Exploring a nanobody interface with a YCII-related protein

The target is a YCII-related domain-containing protein from Planktomarina: MAQFLLTYLEQPQMTSPEEGKAHMGKWMNWLTGLGEAVVYPASPVKRSKVVGPDGVSDEPVAITGFLIVEADDMEAAVKIAQSDPFSDHAKMAVSELMVMGG

The starting nanobody, numbered sequentially along its chain, is: EVQLLESGGGEVQPGGSLRLSCAASGFTVRGRTVSWYRQAPGKQREWVSTIWRLGRIFYAESVKGRFTISRDNAKNTLYLQMSSLRAEDTAVYYCAKGEATLDSSGRLVFISYWGQGTLVTVKP

Predicted starting complex, target first:
């Protein structure tokens, strides 16, 4: 088992507020159905700042939310990401996390 | 065997309070994702609340501020404290645990474990 960071790389494009609410319901059912596989449930990003050697800026950050899942390998983590109801509306990155320490 | 056993349901007046319990066996609730769902007569089962592995808690909008999910690791029990109860909260309440795994063909399969439910009736 390994841990994977699933990152939403864009805001989902919905045609109406009603479609957005329906997708949020499907997404919550998906997340709770994953159950034990969820290490950290998804957190939408409210706002971002970028901090660099030249200071702080409001340049766009292409991260709109994330979750952490546990899966046997990258293939399993990709299958989890593909099952996300938002995967048809926003790109996701699947990143295997390194084990630190130990 | 994973088993979940709900209790604590009953009749209450509007504005009343009730605490539901879910005794778990076959797994420990400590560090585990466990949920409450409910099903009103003639309606589909709906999600109520989840406590996640690291202790984050999500609530359905309809119950936020009125219901509190918790777990007692020593008793291996999940709780739902309900307050400010309304007629629309009348339902059978279920404790649940979900898993996801790949089947032999590489498809993602969701597995859910449910209790038998406990009836909560909020009088009109």
């Amino acid at each position: 088992m390994a841990q994977f960071l699933l990152t939403y790389l864009e805001q989902p494009q919905m045609t109406s507020p009603e479609e957005g609410k329906a997708h949020m319901g499907k997404w919550m059912n998906w997340l709770t159905g994953l159950g034990e596989a969820v290490v950290y449930p998804a957190s939408p990003v409210k706002r971002s700042k970028v901090v660099g050697p030249d200071g702080v800026s409001d340049e766009p950050v292409a991260i709109t939310g994330f979750l952490i899942v546990e899966a046997d390998d990258m293939e399993a983590a990709v299958k989890i990401a593909q099952s996300d109801p938002f995967s048809d509306h926003a790109k996701m990155a699947v990143s295997e996390l390194m084990v630190m320490g130990g | 065997e994973v088993q979940l056993l709900e209790s604590g349901g009953g009749e209450v007046q509007p504005g009343g309070s009730l605490r539901l319990s879910c005794a778990a066996s076959g797994f420990t609730v400590r560090g585990r994702t466990v949920s409450w769902y409910r099903q009103a007569p003639g309606k589909q089962r709906e999600w109520v609340s989840t406590i996640w592995r690291l202790g984050r808690i999500f609530y359905a909008e309809s119950v936020k501020g009125r219901f509190t999910i918790s777990r007692d690791n020593a008793k291996n029990t999940l709780y739902l404290q309900m307050s400010s109860l309304r007629a629309e909260d009348t339902a059978v309440y279920y404790c649940a645990k979900g898993e996801a795994t790949l089947d032999s063909s590489g498809r993602l399969v969701f597995i859910s474990y449910w209790g038998q439910g406990t009836l909560v009736t909020v009088k009109p």

All structures and outcomes here are computed rather than measured, with each effect reflecting how a predicted interface is rated.

What do the binder replacements F58V and G106Y do? F58 in CDR2 rests on target M28, L31 and P41, while the backbone of G106 in CDR3 hydrogen-bonds to target K79.

Result: Predicted affinity falls sharply, and the mutant has no reliable placement. Valine may cover too little surface, or tyrosine may distort the loop.

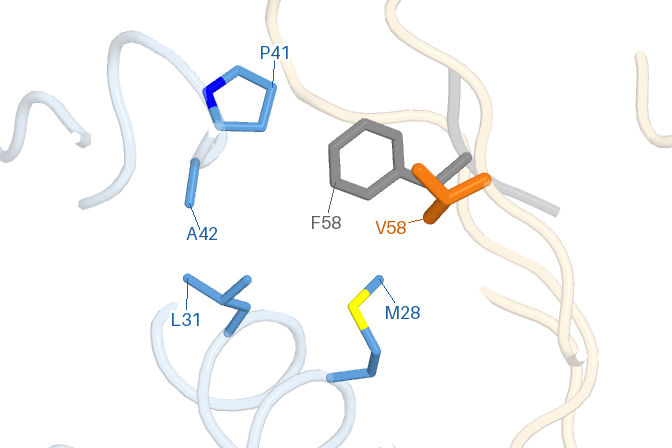
F58V beside target M28, L31 and P41, with the old side chain gray, the new one orange and target residues blue. In every panel, a dashed line is a polar contact in that particular model; the discussion ignores those that don't recur across predictions.

How do R53N and R56H fare in CDR2? R53 hydrogen-bonds to the backbone of target E36 and forms a salt bridge with E70. R56 hydrogen-bonds to target Y40 and S43.

Result: The mutant ranks far below the start, its position uncertain. Shorter, largely neutral side chains probably cannot keep these links.

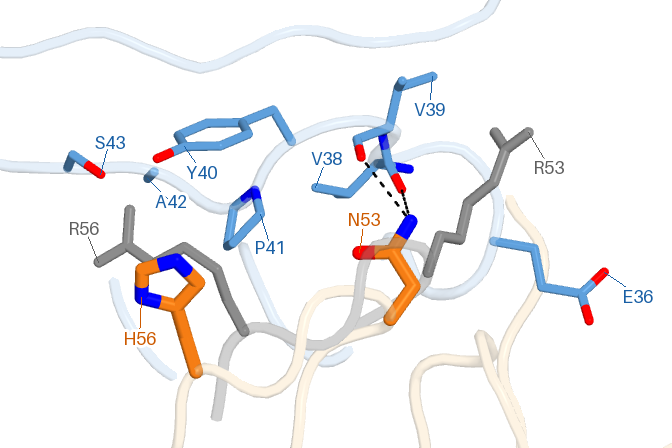
R53N and R56H near target E36, Y40 and S43.

What about T50S and W52I, also in CDR2? T50 touches target T32, and W52 lies across target L31, T32, V38 and P41.

Result: A large predicted loss follows, with no convincing complex. Isoleucine probably cannot span this mostly nonpolar patch as tryptophan does, though T50S may contribute.

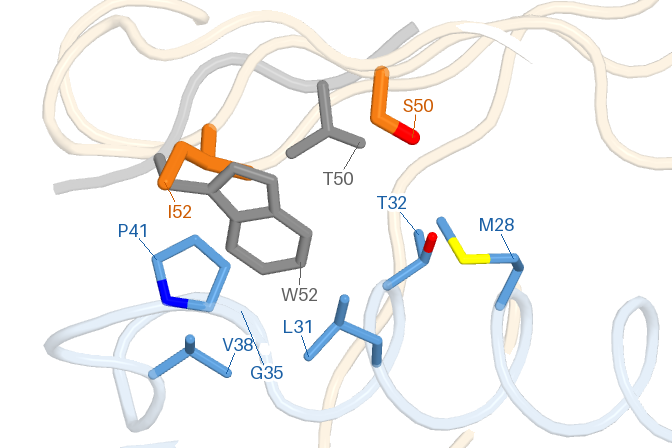
W52I and T50S near target L31, T32, V38 and P41.

Do L54R and I111T matter? L54 in CDR2 grazes target V39, and I111 in CDR3 makes no lasting contact.

Result: This is a much poorer predicted binder with no settled pose. The sparse original contacts do not explain why.

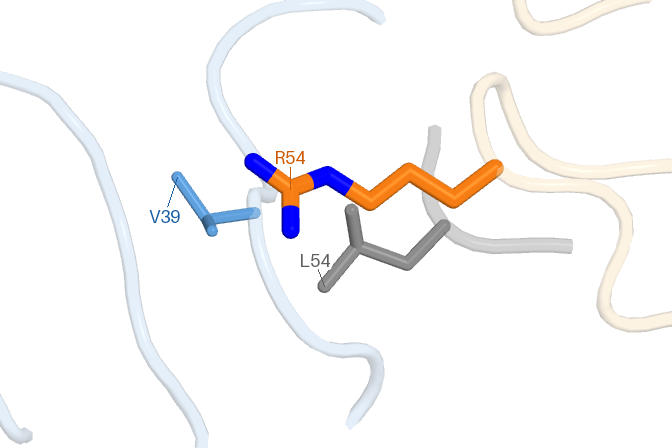
L54R beside target V39.

What follows from R56T and L102I? Besides its hydrogen bonds, R56 lies against target Y40 and P41. L102 in CDR3 meets A76 and K79 on a target helix.

Result: Predicted affinity rises, and this mutant becomes the current lead. T56 touches only target P41, while I102 keeps both helix contacts. The arginine's hydrogen bonds appear dispensable, though neither replacement can be credited alone.

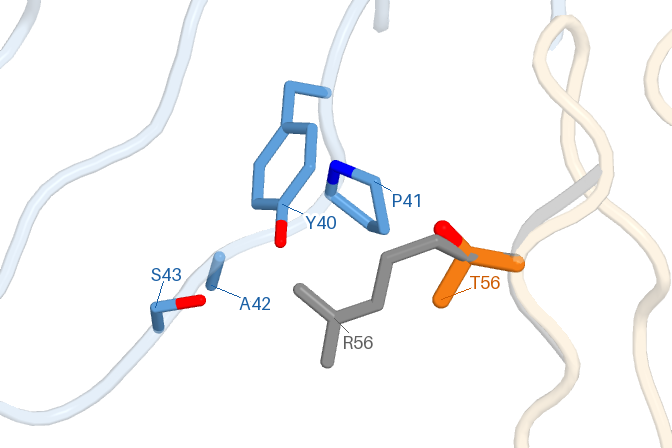
R56T near target Y40, P41 and S43.

How does the current lead respond to T50Q and F110W? T50 now just brushes target T32, while F110 in CDR3 sits against target W30, G33 and L34.

Result: The mutant ranks far lower and cannot be placed with confidence. Either larger side chain could crowd the target helix.

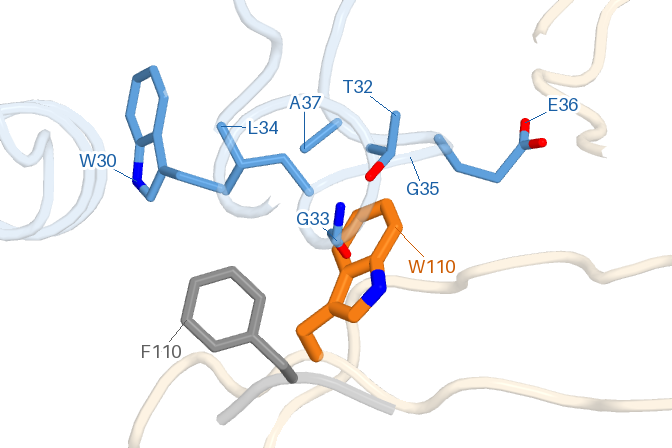
F110W, laid onto the current lead's pose, near target W30, G33 and L34.

What happens with F58Q and I111T? F58 still covers target M28, L31 and P41, and binder I111 has no steady partner.

Result: A predicted gain makes this the current lead. Q58 lightly touches target M28, P41 and A42, and binder T111 stays unengaged. Binder framework Y37 gains a hydrogen bond to target N29, while binder W47 and I102 lose target T32 and A76, respectively. The interface may have shifted favorably, and a ring at 58 seems unnecessary.

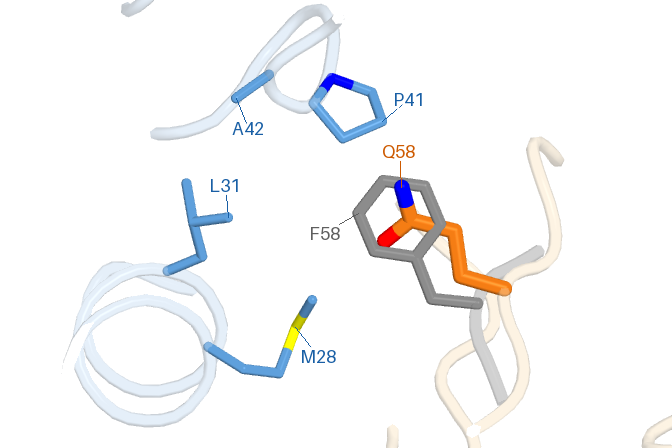
F58Q near target M28, L31, P41 and A42.

Where do G106A and L108Y take the design? In CDR3, the G106 backbone bonds to target K79, and L108 leans on target I80.

Result: Predicted affinity drops steeply, leaving no dependable pose. The loop may need glycine's flexibility, or tyrosine may be too bulky here.

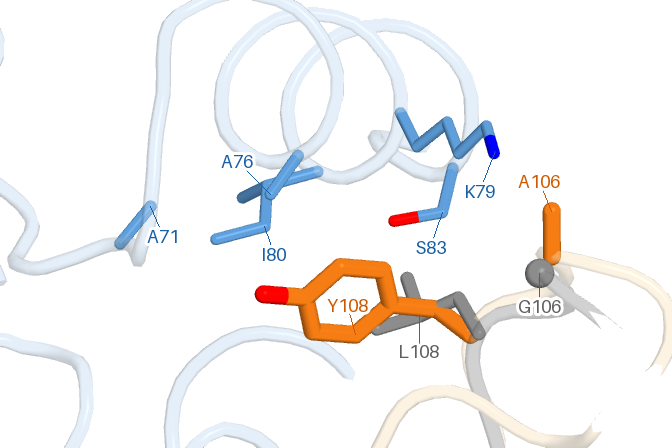
L108Y and G106A near target K79, I80 and S83.

What is the effect of R53Y and A100F? R53 engages target E36 and E70, and A100 in CDR3 nestles against target L34.

Result: The predicted loss is large and the binding arrangement unresolved. Tyrosine cannot form the salt bridge, and phenylalanine may overfill alanine's space.

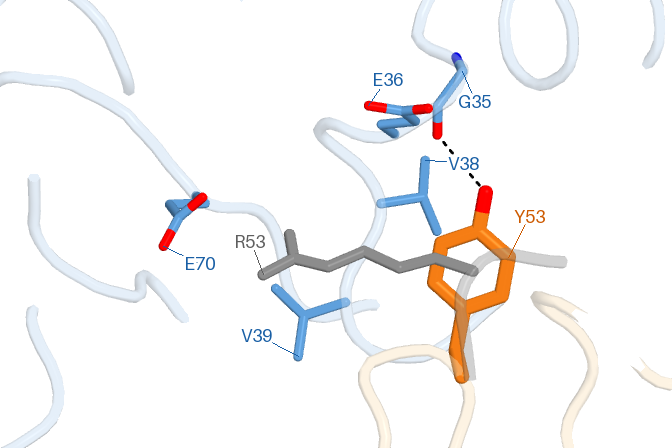
R53Y near target E36, V39 and E70.

How about T33Q with R53N? T33 in CDR1 hydrogen-bonds to the backbone of target G35 and, through its own backbone, to target E36. R53 holds the same target loop and E70.

Result: This mutant ranks far lower, without a credible pose. Losing the charge at 53 is again a plausible cause, and glutamine may be too long to reproduce threonine's bond.

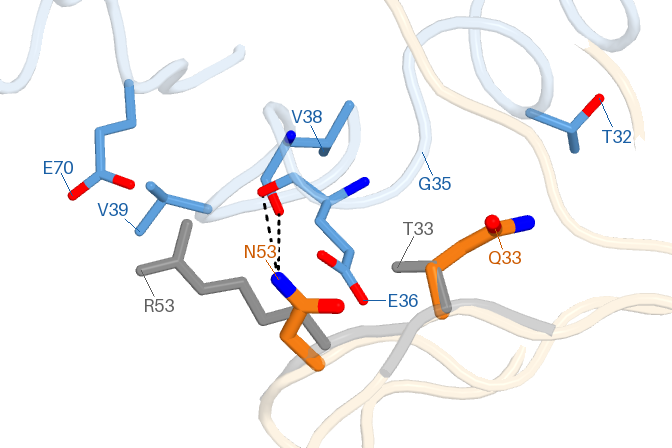
R53N and T33Q near target G35, E36 and E70.

What do L54R and T56D do in CDR2? L54 now rests on target V39, and T56 on target P41.

Result: The mutant is a better predicted binder and becomes the current lead. R54 and D56 keep the same partners, so contacts do not explain the gain. L54R earlier accompanied a large loss, suggesting that the surrounding sequence matters.

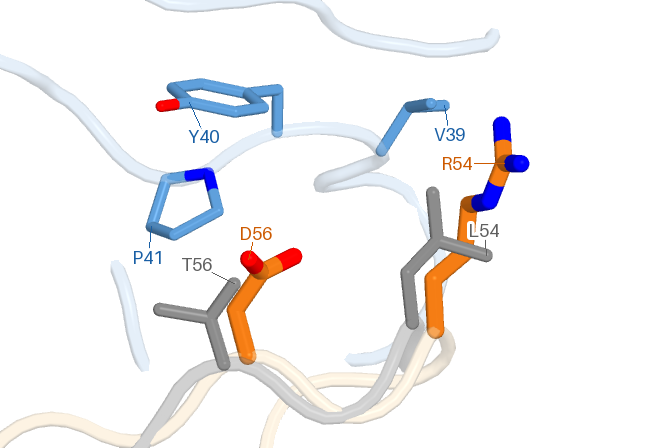
T56D and L54R near target V39, Y40 and P41.

What comes of pairing R53Y with G98H? R53 keeps its links to target E36 and E70 and also touches V39. G98 in CDR3 skims target T32, G33, G35 and E36.

Result: Another large predicted loss leaves the complex poorly defined. The missing positive charge may be responsible, or histidine may not fit where glycine runs close to the target.

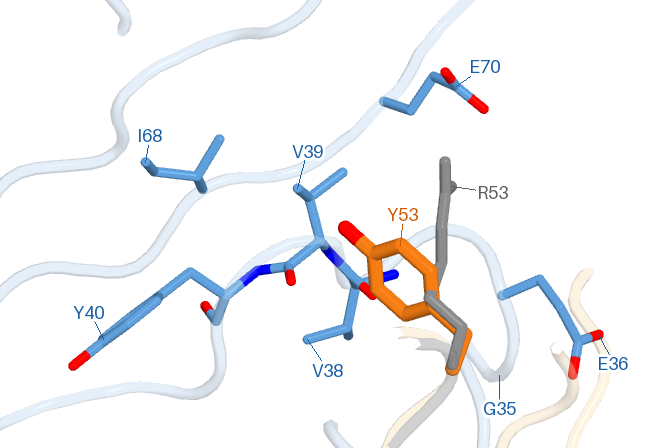
R53Y, laid onto the current lead's pose, near target E36, V39 and E70.

How do Q58Y and I102L compare? In the current lead, Q58 contacts target P41, and I102 contacts target K79.

Result: Predicted affinity falls a long way, and no clear pose emerges. The starting design accommodates both L102 and a ring at 58, so tyrosine's hydroxyl or the altered CDR2 surroundings may be responsible.

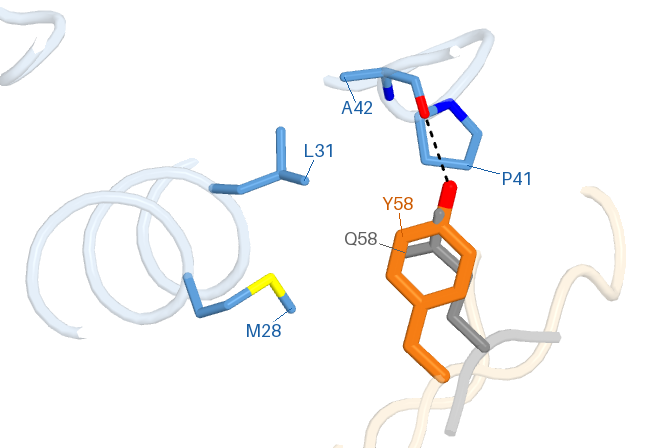
Q58Y near target M28, L31, P41 and A42.

What if I102L comes with A100V? A100 sits on target L34, and I102 on target K79.

Result: The ranking is about the same, so the current lead stays. V100 keeps target L34, L102 brushes target A76 and K79, and binder L108 picks up K79. Both modest replacements seem tolerated, which points to Q58Y as the likelier cause of the previous loss.

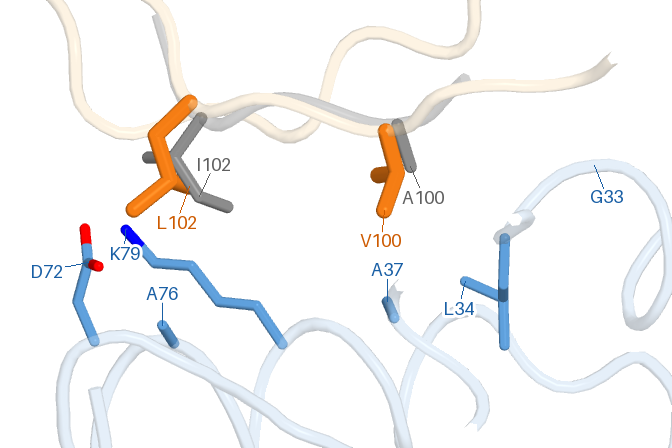
A100V and I102L near target L34, A76 and K79.

How does A100V fare alongside R54L? R54 lies against target V39, and A100 against target L34.

Result: Predicted affinity holds roughly steady, and neither replacement is kept. L54 grazes target V39, and V100 still meets target L34. Binder I102 trades target K79 for A76, while binder L108 gains K79. Arginine at 54 appears optional, hinting that T56D matters more in their shared gain.

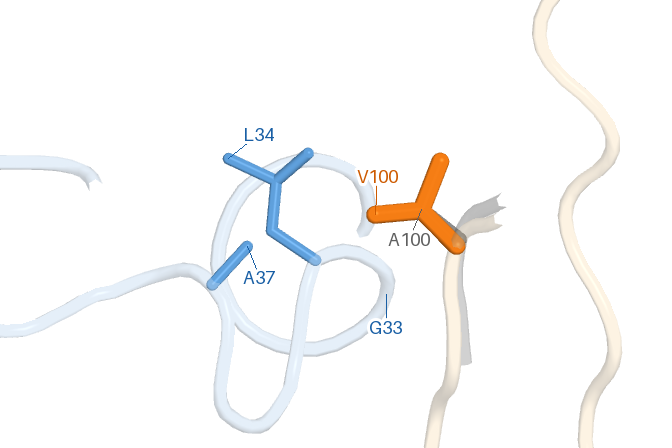
A100V near target G33, L34 and A37.

What changes with R32M and L108V? R32 in CDR1 touches target E36, though without the salt bridge seen at the start. L108 rests on target I80.

Result: There is no clear predicted gain or loss, and the current lead stands. M32 still touches target E36, V108 meets target K79, I80 and S83, and binder I102 shifts from target K79 to A76. Charge at 32 seems unnecessary, and a smaller aliphatic group apparently suffices at 108.

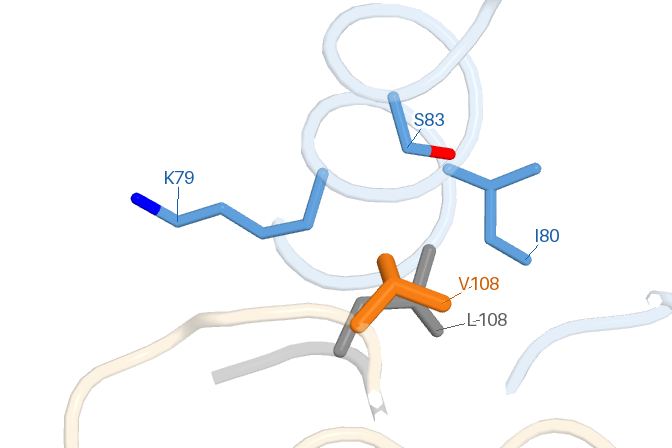
L108V near target K79, I80 and S83.

Where do G31N and W52K lead? G31 in CDR1 only skirts target E36, while W52 covers target L31, T32, V38 and P41.

Result: The mutant is a far poorer predicted binder with no trustworthy placement. Charged, flexible lysine is probably a poor substitute for a broad ring on this patch, though G31N may also play a part.

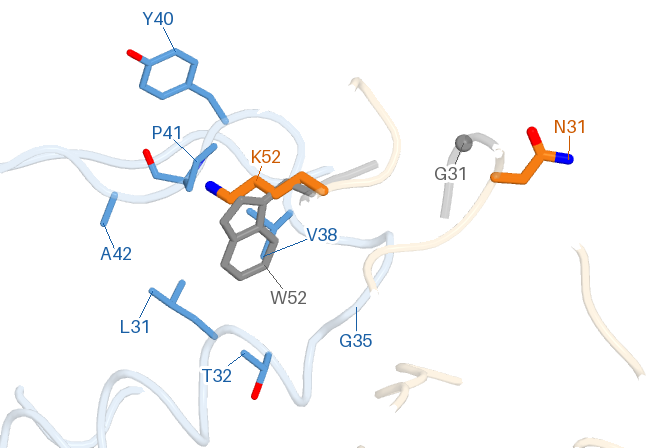
W52K and G31N, laid onto the current lead's pose, near target L31, T32, V38 and P41.

What about L108V with F110E? L108 touches target I80, and F110 lies against target W30, G33, L34 and S83.

Result: The mutant ranks far lower, and its pose is unresolved. Since L108V is tolerated alongside R32M, the likelier cause is glutamate's charge on a largely nonpolar surface.

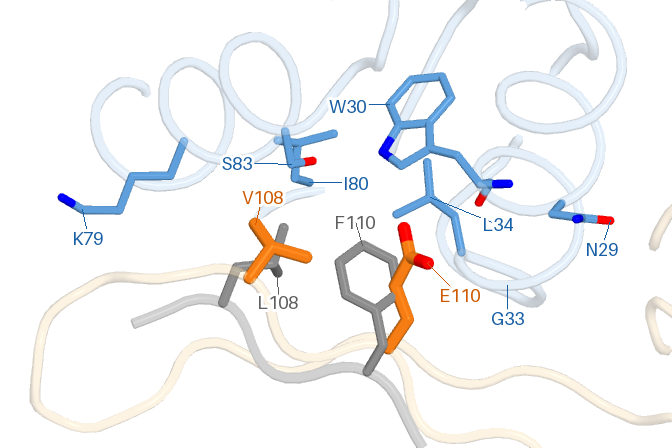
F110E and L108V near target W30, L34, I80 and S83.

The best design overall carries L54R, R56D (by way of threonine), F58Q, L102I and I111T. It ranks far above the start, and its interface is predicted with moderate confidence. Its sequence is: EVQLLESGGGEVQPGGSLRLSCAASGFTVRGRTVSWYRQAPGKQREWVSTIWRRGDIQYAESVKGRFTISRDNAKNTLYLQMSSLRAEDTAVYYCAKGEATIDSSGRLVFTSYWGQGTLVTVKP

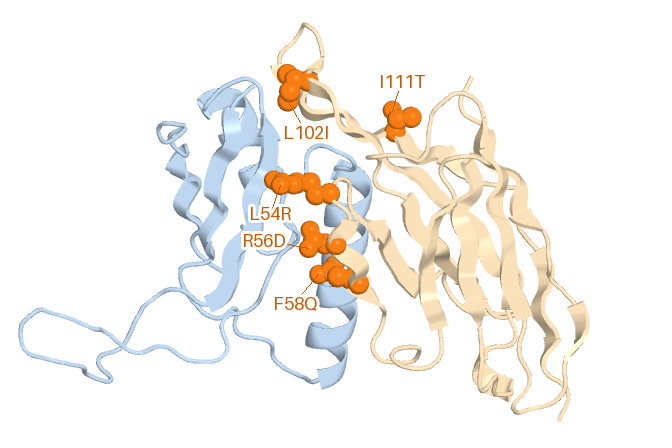
The whole final complex, with the target pale blue, the binder pale orange and side chains that differ from the start as orange spheres.

The predictions favor a binder with two aromatic anchors: W52 on target L31, T32, V38 and P41, and F110 on target W30, G33, L34 and S83. They also favor polar partners for the target's acidic residues. Binder R53 bonds to the backbone of target E36 and pairs with target E70, binder K97 pairs with E36, and binder T33 holds target G35 and E36. Framework Y37 adds hydrogen bonds to target N29 and T32.

Around this core, the preferred designs have alanine or valine at 100, modest aliphatic side chains at 102 and 108, and glycine at 106. Aspartate at 56 and glutamine at 58 suit the edge by target P41, while binder positions 32 and 54 accept either arginine or the nonpolar residue tried. Because replacements always come in pairs, individual causes remain inferences, but the predictions argue against replacing W52, R53, G106 or F110, and against adding much bulk at 33, 50, 98, 100 or 108.